# Editing a minibinder against a GAF domain-containing protein

How can a binder grip a surface that mixes proline rings, exposed backbone and flexible charged side chains? This site on a GAF domain-containing protein from Verrucomicrobiota presents all three, and any polar group that a binder covers must give up contact with water.

Target sequence: MSSKRQKVEIALALGFFLRKIASPRMKETTCKKLQEIGAFALAGGCTRKRMKQLVEMIRAARNYRWLAVYKIVKDEFVILAGTGNEPPTYPQFPITQGLCGAALESGKPIIVGDVHKDPRHLPAFHTTRSEIVVPMRNNEHQRILGMLDVESDKLNAFDEEDRQFLERAGGLIAHCLH

Starting 75-residue minibinder: MKFPKFSSPKQALDQAQYIYLQISDDGDDDDDSKMSDEDKEKLEKALKKLAKKAKKLGFKLSYEDLLKAIKERYQ

Co-folded model of the target and the binder:
């Protein structure tokens, strides 16, 4: 990697840092929960039992109603772990569908304050009112391996702090999607 | 276990596979890893209930079809 490329990466990181100073920062309590998630993820492997605990830790960190991790298998999203006892309506669906499909196409997180006004939605539950989806990437940052999908029965449940937290949390467990 | 409403045989098969994932643990990577008797019973009851719901909706899906879908994904 050339010296010029490293300087550009540092300058971009500084620009990102300056924008964070001008906007709300993640709360200290959220940061501590993220550290706990990271420590748990590093302490062991990617068993089903540990993935169930990891998604529950993410849910509890910000008191989400429901979330799941979907892995991309060929042309489908396939649920790897979800919180709660109620299965989502679509534990498996094409990568072209839902807000997860839209996020895969754009490569960016999507926040929707009212899913009833968004024709792309494919809700896990009929009671869902708002949703955030966040791509999960491998260490090479070029390939999306899955989606972190969070749904709420309240309008406008997700903001920029949720996006920041979920991107970080997703990154901590993305190695389990290989 | 509460099942969401489904409208196709494929959705029922997908639900069966997720039920297995929810109940099973693979934290033991040895060659003779297996579900506890309690978990096997829980899975059997859930899959029989799912098959019964599929039958009421007019789908020709048996308990054995649900097991086959699980084996194909996770075997």
């Amino acid at each position: 990697m050339s010296s010029k490329r490293q300087k550009v990466e540092i300058a971009l990181a500084l620009g990102f840092f300056l924008r964070k100073i001008a906007s709300p920062r993640m709360k200290e309590t959220t940061c501590k929960k993220l550290q706990e998630i990271g420590a748990f993820a590093l302490a062991g492997g990617c068993t089903r039992k540990r993935m169930k605990q990891l998604v529950e830790m993410i849910r509890a960190a910000r008191n989400y109603r429901w979330l799941a991790v979907y892995k991309i298998v060929k042309d489908e999203f396939v649920i790897l772990a979800g919180t709660g006892n109620e299965p989502p309506t679509y534990p498996q669906f094409p990568i072209t569908q839902g807000l997860c499909g839209a996020a895969l196409e754009s490569g960016k997180p999507i926040i929707v304050g009212d899913v009833h006004k968004d024709p792309r939605h494919l809700p896990a539950f009929h009671t869902t009112r708002s949703e955030i989806v966040v791509p999960m990437r491998n260490n090479e940052h070029q390939r999306i391996l899955g989606m972190l999908d969070v749904e709420s029965d309240k309008l406008n449940a997700f903001d920029e702090e949720d996006r920041q937290f979920l991107e970080r949390a997703g990154g901590l467990i993305a190695h389990c999607l290989h | 276990m509460k099942f969401p409403k489904f409208s196709s045989p494929k959705q029922a098969l997908d639900q069966a596979q997720y039920i297995y994932l929810q109940i099973s643990d693979d934290g033991d990577d040895d060659d003779d890893s297996k579900m506890s008797d309690e978990d096997k019973e829980k899975l059997e009851k859930a899959l029989k209930k799912l098959a019964k719901k599929a039958k009421k909706l007019g789908f020709k899906l048996s308990y054995e079809d649900l097991l086959k879908a699980i084996k194909e994904r996770y075997q």

All structures here are predicted, and every outcome is computed from their interfaces rather than measured. Each variant is compared with its parent, the best design so far, and only edits that improve on it carry forward.

## p.Ile23Met

Binder Ile23, in helix 1, only grazes target Lys52. What does methionine do here?

The edit is predicted to be harmless but brings no gain. Met23 also just brushes Lys52, suggesting that neither side chain contributes much to the interface.

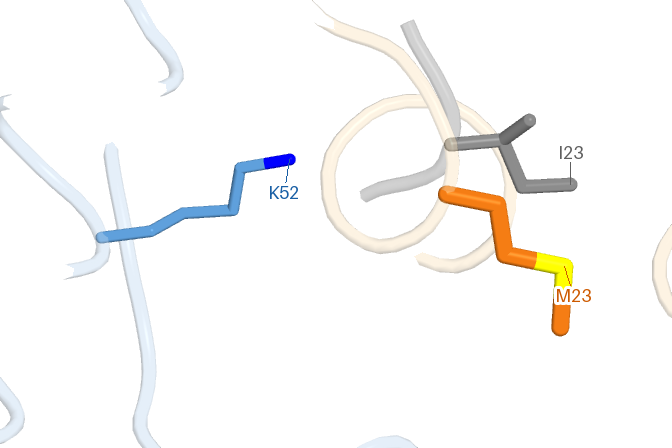
The p.Ile23Met edit beside target Lys52, with the old side chain gray, the new one orange and the target blue. These views use one predicted model apiece and draw its polar contacts as dashes; the text goes by what most predictions agree on, which may be fewer bonds.

## p.Pro4Met + p.Leu21Phe

Binder loop residue Pro4 rests on target Pro87 and Thr89, while Leu21 in helix 1 contacts target Arg48 and Leu80 and bonds through its backbone to Lys52. How do methionine and phenylalanine compare?

Predicted affinity decreases sharply. Met4 keeps only Pro87, and Phe21 only Arg48. The larger side chains may fit poorly, but their effects cannot be separated.

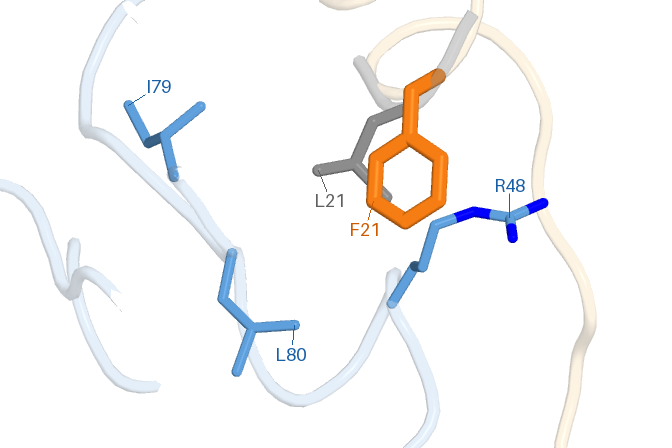
The p.Leu21Phe edit with target Arg48, Ile79 and Leu80.

## p.Gln15Asn

Gln15, in binder helix 1, hydrogen-bonds to the target backbone at Pro88 and Thr89 and lies against Pro91. What follows from shortening it to asparagine?

This variant is inferior by the score. Asn15 scarcely reaches Pro91, and the binder's backbone bonds to target Lys52 disappear. One methylene shorter, the side chain probably cannot span the gap to the target loop.

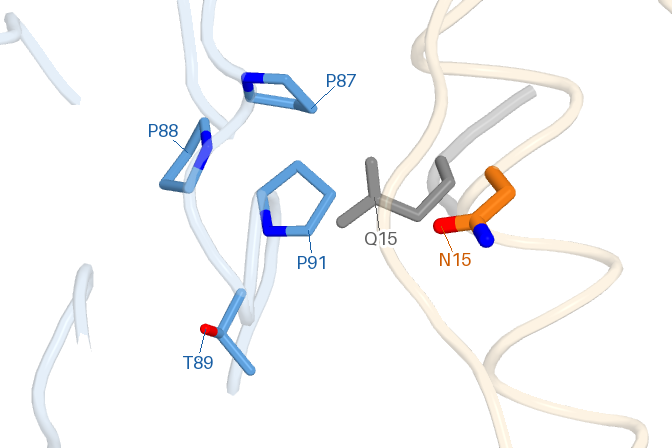
The p.Gln15Asn edit with target Pro87, Pro88, Thr89 and Pro91.

## p.Lys2Ile

Lys2, in the binder's opening loop, skims target Glu86 and Pro87. Does isoleucine change the picture?

Predicted affinity is lower. Ile2 settles against Glu86, while binder Gln15 loses its bond to the backbone of target Pro88. A small shift in pose may be involved, but the contacts give no clear explanation.

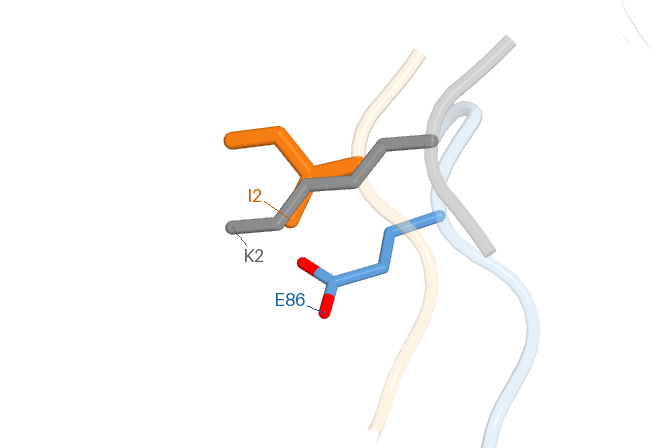
The p.Lys2Ile edit beside target Glu86.

## p.Tyr18Ser + p.Asp26Pro

Binder Tyr18, in helix 1, nestles among target Ile79, Pro87, Pro88 and Pro91. Binder loop residue Asp26 touches target Thr47 and Arg48, bonding to the latter's backbone. What happens with serine and proline in their places?

The predicted loss is large, and the binder cannot be placed reliably. Serine removes a broad ring and proline a hydrogen-bonding carboxylate, so either edit could be responsible.

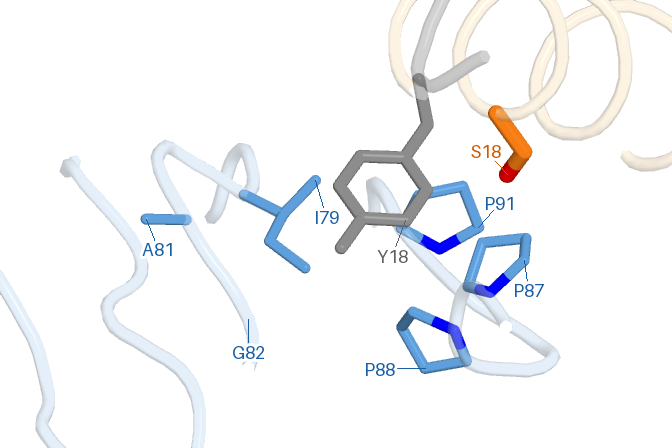
The p.Tyr18Ser edit with target Ile79, Pro87, Pro88 and Pro91.

## p.Leu21Glu

Binder Leu21 lies against target Arg48 and Leu80. How does a negative charge fare there?

The edit is predicted to be harmful. Glu21 forms a salt bridge with Arg48 but loses Leu80 and the backbone bond to target Lys52. The ion pair apparently does not repay the lost nonpolar packing and hydrogen bonding.

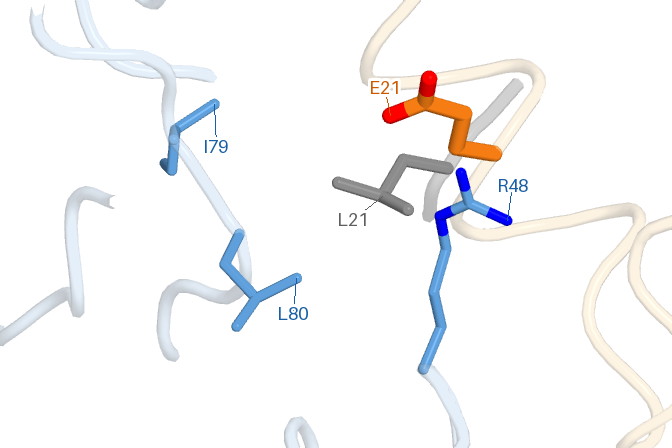
The p.Leu21Glu edit with target Arg48, Ile79 and Leu80.

## p.Tyr18Asn

The ring of binder Tyr18 spans target Ile79, Pro87, Pro88 and Pro91. What results when asparagine takes its place?

Predicted affinity is far lower, and no trustworthy binding arrangement emerges. This single edit shows that the position matters, probably because a small polar amide cannot cover the nonpolar surface that an aromatic ring does.

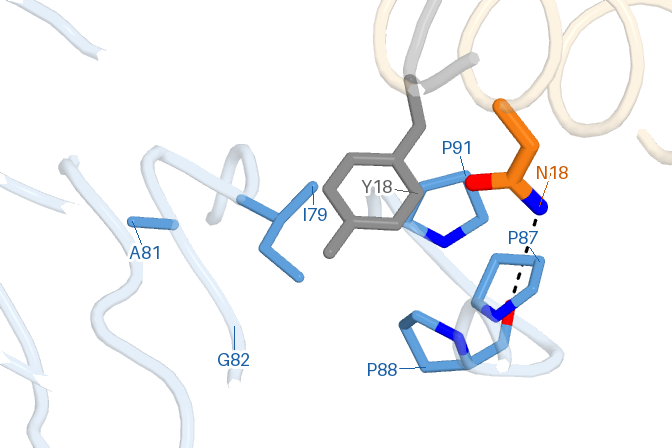
The p.Tyr18Asn edit with target Ile79, Pro87, Pro88 and Pro91.

## p.Asp14Tyr

Asp14, in binder helix 1, contacts target Gln92 on a strand. What is the effect of tyrosine?

Predicted affinity increases, and this variant becomes the parent. Tyr14 keeps Gln92 and adds target Pro91, while binder Phe3 picks up target Pro87. Aromatic faces stack well against proline rings, which may explain the gain.

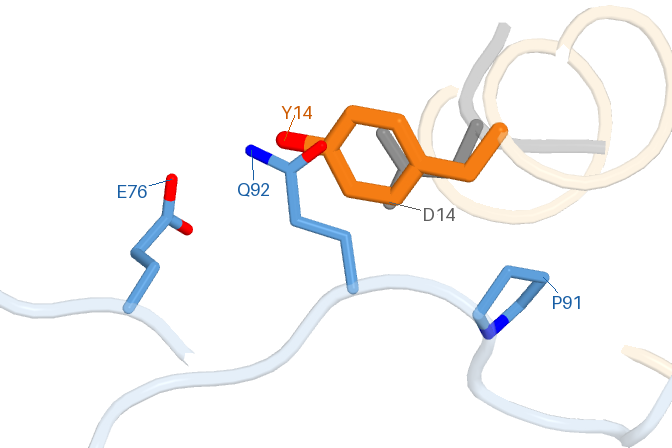
The p.Asp14Tyr edit with target Glu76, Pro91 and Gln92.

## p.Gln11Arg + p.Tyr18Phe

In binder helix 1, Gln11 touches target Tyr90. Tyr18, besides its nonpolar contacts, hydrogen-bonds in this parent to the backbone of target Gly82. How do arginine and phenylalanine perform together?

The pair is far inferior by the score. Arg11 contacts target Thr89 and Tyr90, while Phe18 retains much of the packing but loses target Pro91 and the Gly82 bond. The missing hydroxyl is a plausible cause, though arginine may also contribute.

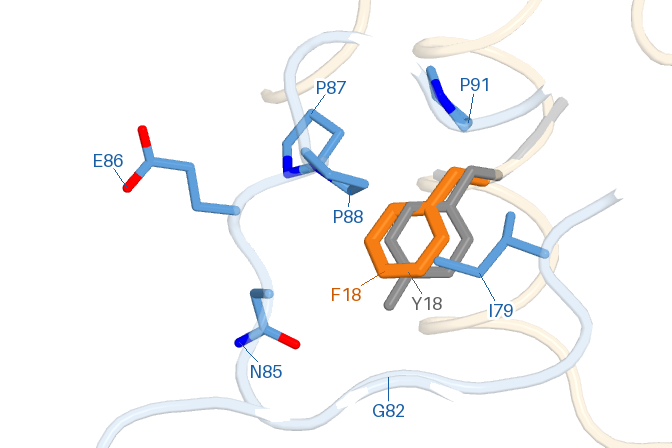
The p.Tyr18Phe edit with target Ile79, Gly82, Pro87, Pro88 and Pro91.

## p.Ser24Gln

Binder loop residue Ser24 hydrogen-bonds to target Arg48 and, through its backbone, to Lys52. What does the longer glutamine bring?

It brings a predicted loss. Gln24 makes only glancing contact with both, and binder Leu21 leaves target Leu80. Serine's small size likely lets this loop sit close to the target helix.

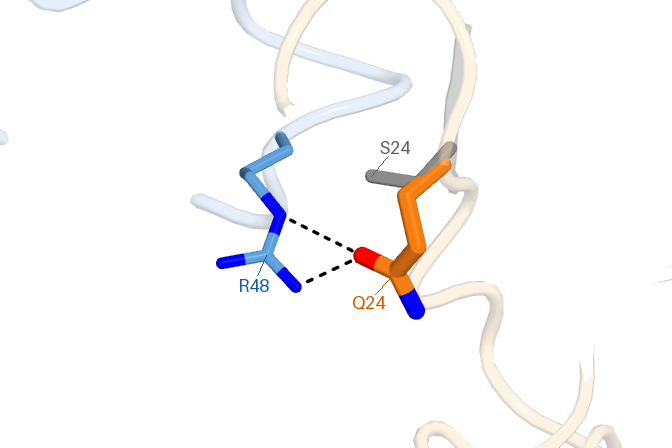
The p.Ser24Gln edit beside target Arg48.

## p.Ile19Met

Ile19, in binder helix 1, hardly reaches target Pro87. Does methionine make a difference?

Predicted affinity is essentially unchanged, so the parent stays. Met19 does rest against Pro87, but this added contact seems to be worth little.

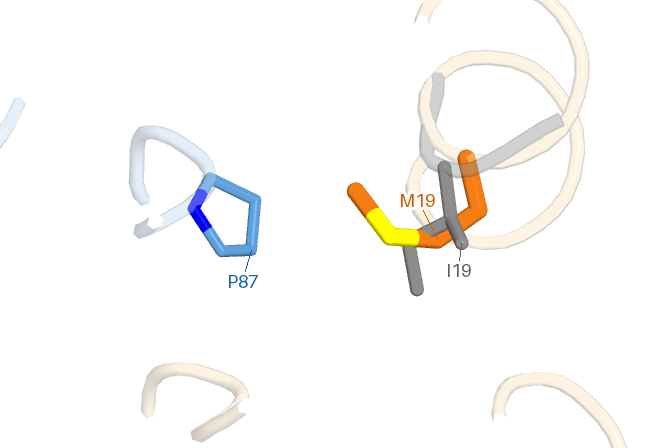
The p.Ile19Met edit beside target Pro87.

## p.Gln15Ile

Binder Gln15 now touches target Pro87 and Pro91 and bonds to the backbone of Thr89. What happens when isoleucine replaces it?

The edit is predicted to be helpful and is kept. Ile15 contacts both prolines, binder Gln11 takes over the Thr89 bond, and binder Ile19 meets Pro87. Together with the asparagine result, this suggests that filling the space beside the prolines matters more than having an amide.

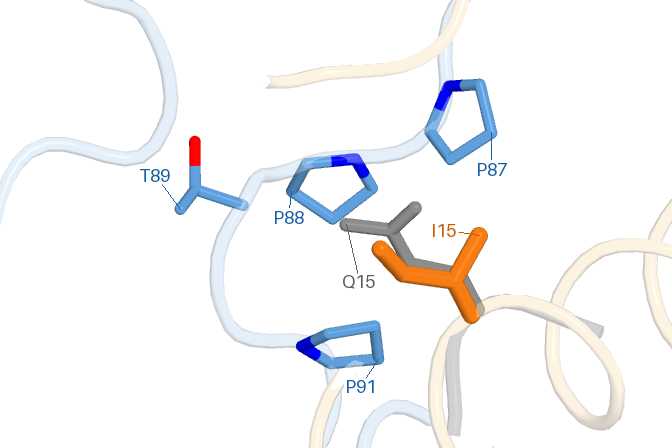
The p.Gln15Ile edit with target Pro87, Pro88, Thr89 and Pro91.

## p.Lys2Leu

In this parent, binder Lys2 leans on target Glu86. How does leucine compare?

The two are about level by the score, and lysine stays. Leu2 keeps the same contact, so a positive charge seems dispensable here. The earlier predicted loss with isoleucine might reflect its shape or its different parent.

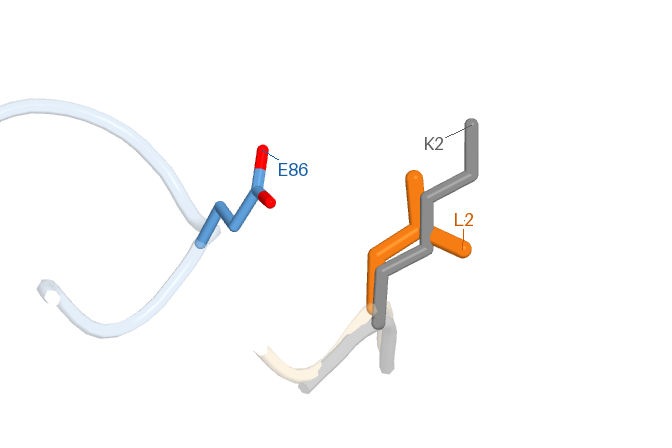
The p.Lys2Leu edit beside target Glu86.

## p.Tyr14Leu

Binder Tyr14 covers target Pro91 and Gln92. What follows from exchanging it for leucine?

Predicted affinity decreases steeply. Leu14 touches the same partners, although binder Leu21 loses target Leu80. A broad, flat ring may seat the helix in a way that a branched aliphatic side chain cannot.

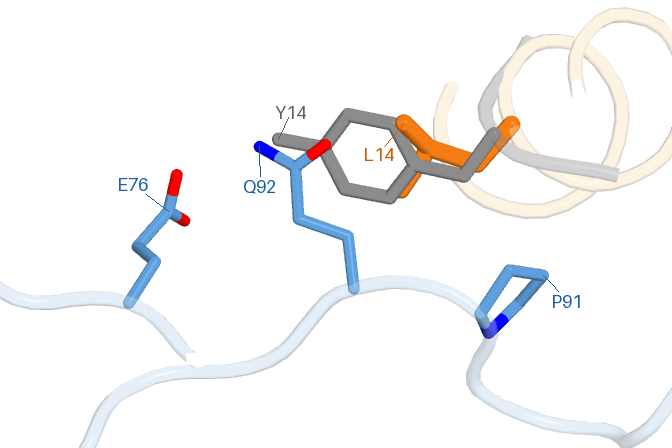
The p.Tyr14Leu edit with target Glu76, Pro91 and Gln92.

## p.Ser7Pro + p.Asp32Val

Binder loop residues Ser7 and Asp32 have no lasting contact with the target. What do proline and valine do there?

The result is a predicted gain, and both edits carry forward. Pro7 meets target Tyr90 and Val32 finds no steady partner, while binder Asp25 loses its salt bridge to target Lys52 and binder Gln11 its bond to target Thr89. Ring packing or a stiffer loop could explain the gain, but neither edit is tested alone.

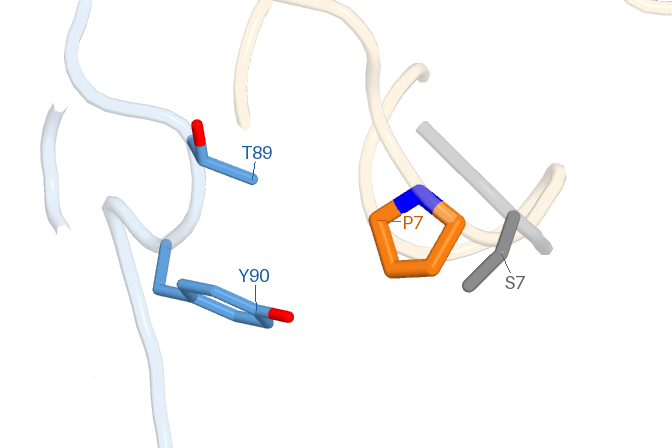
The p.Ser7Pro edit with target Thr89 and Tyr90.

## p.Lys5Tyr + p.Ile15Trp

Binder loop residue Lys5 brushes target Thr89, and binder Ile15 sits against target Pro87 and Pro91. How do tyrosine and tryptophan fare?

Together they are predicted to be very harmful. Tyr5 makes no consistent contact. Trp15 keeps both prolines and bonds to the backbone of target Pro88, but binder Lys2 and Pro4 lose their target contacts. The bulky indole may displace the opening loop, though Tyr5 could also disturb it.

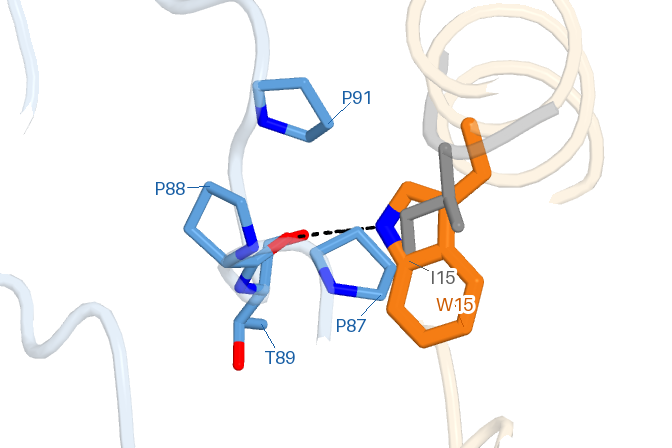
The p.Ile15Trp edit with target Pro87, Pro88, Thr89 and Pro91.

## What this target wants from a binder

The best design carries p.Ser7Pro + p.Asp14Tyr + p.Gln15Ile + p.Asp32Val. It is far superior to the start by the score, and its interface is modelled with confidence.

Final sequence: MKFPKFPSPKQALYIAQYIYLQISDDGDDDDVSKMSDEDKEKLEKALKKLAKKAKKLGFKLSYEDLLKAIKERYQ

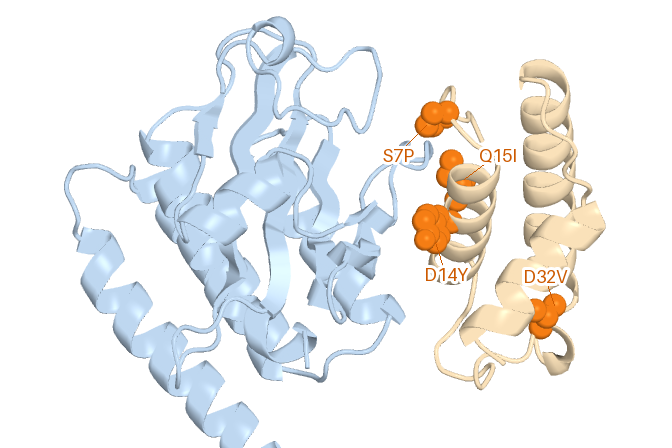
The final complex, with the target pale blue, the binder pale orange and side chains that differ from the start as orange spheres.

The predictions favor a helix that covers the target's proline-rich loop with aromatic and compact nonpolar side chains. That means tyrosine at binder position 14 against target Pro91 and Gln92, isoleucine at 15 against Pro87 and Pro91, and tyrosine at 18 spanning Ile79 and the prolines while bonding to the Gly82 backbone. Binder Pro4 and Pro7 extend this cover, although neither is tested alone.

Near the target's basic helix, they favor leucine at binder position 21 against target Arg48 and Leu80, and a small hydrogen-bonding serine at 24. Binder Asp26 and Asp30 add polar contacts with target Arg48.

On the binder, the predictions argue against small polar residues at 18, leucine at 14, asparagine at 15, glutamate at 21, glutamine at 24 and isoleucine at 2. Phenylalanine at 18 or 21 and tryptophan at 15 are suspect, on evidence from paired edits only. A new salt bridge or hydrogen bond is not expected to help when it comes at the cost of existing packing.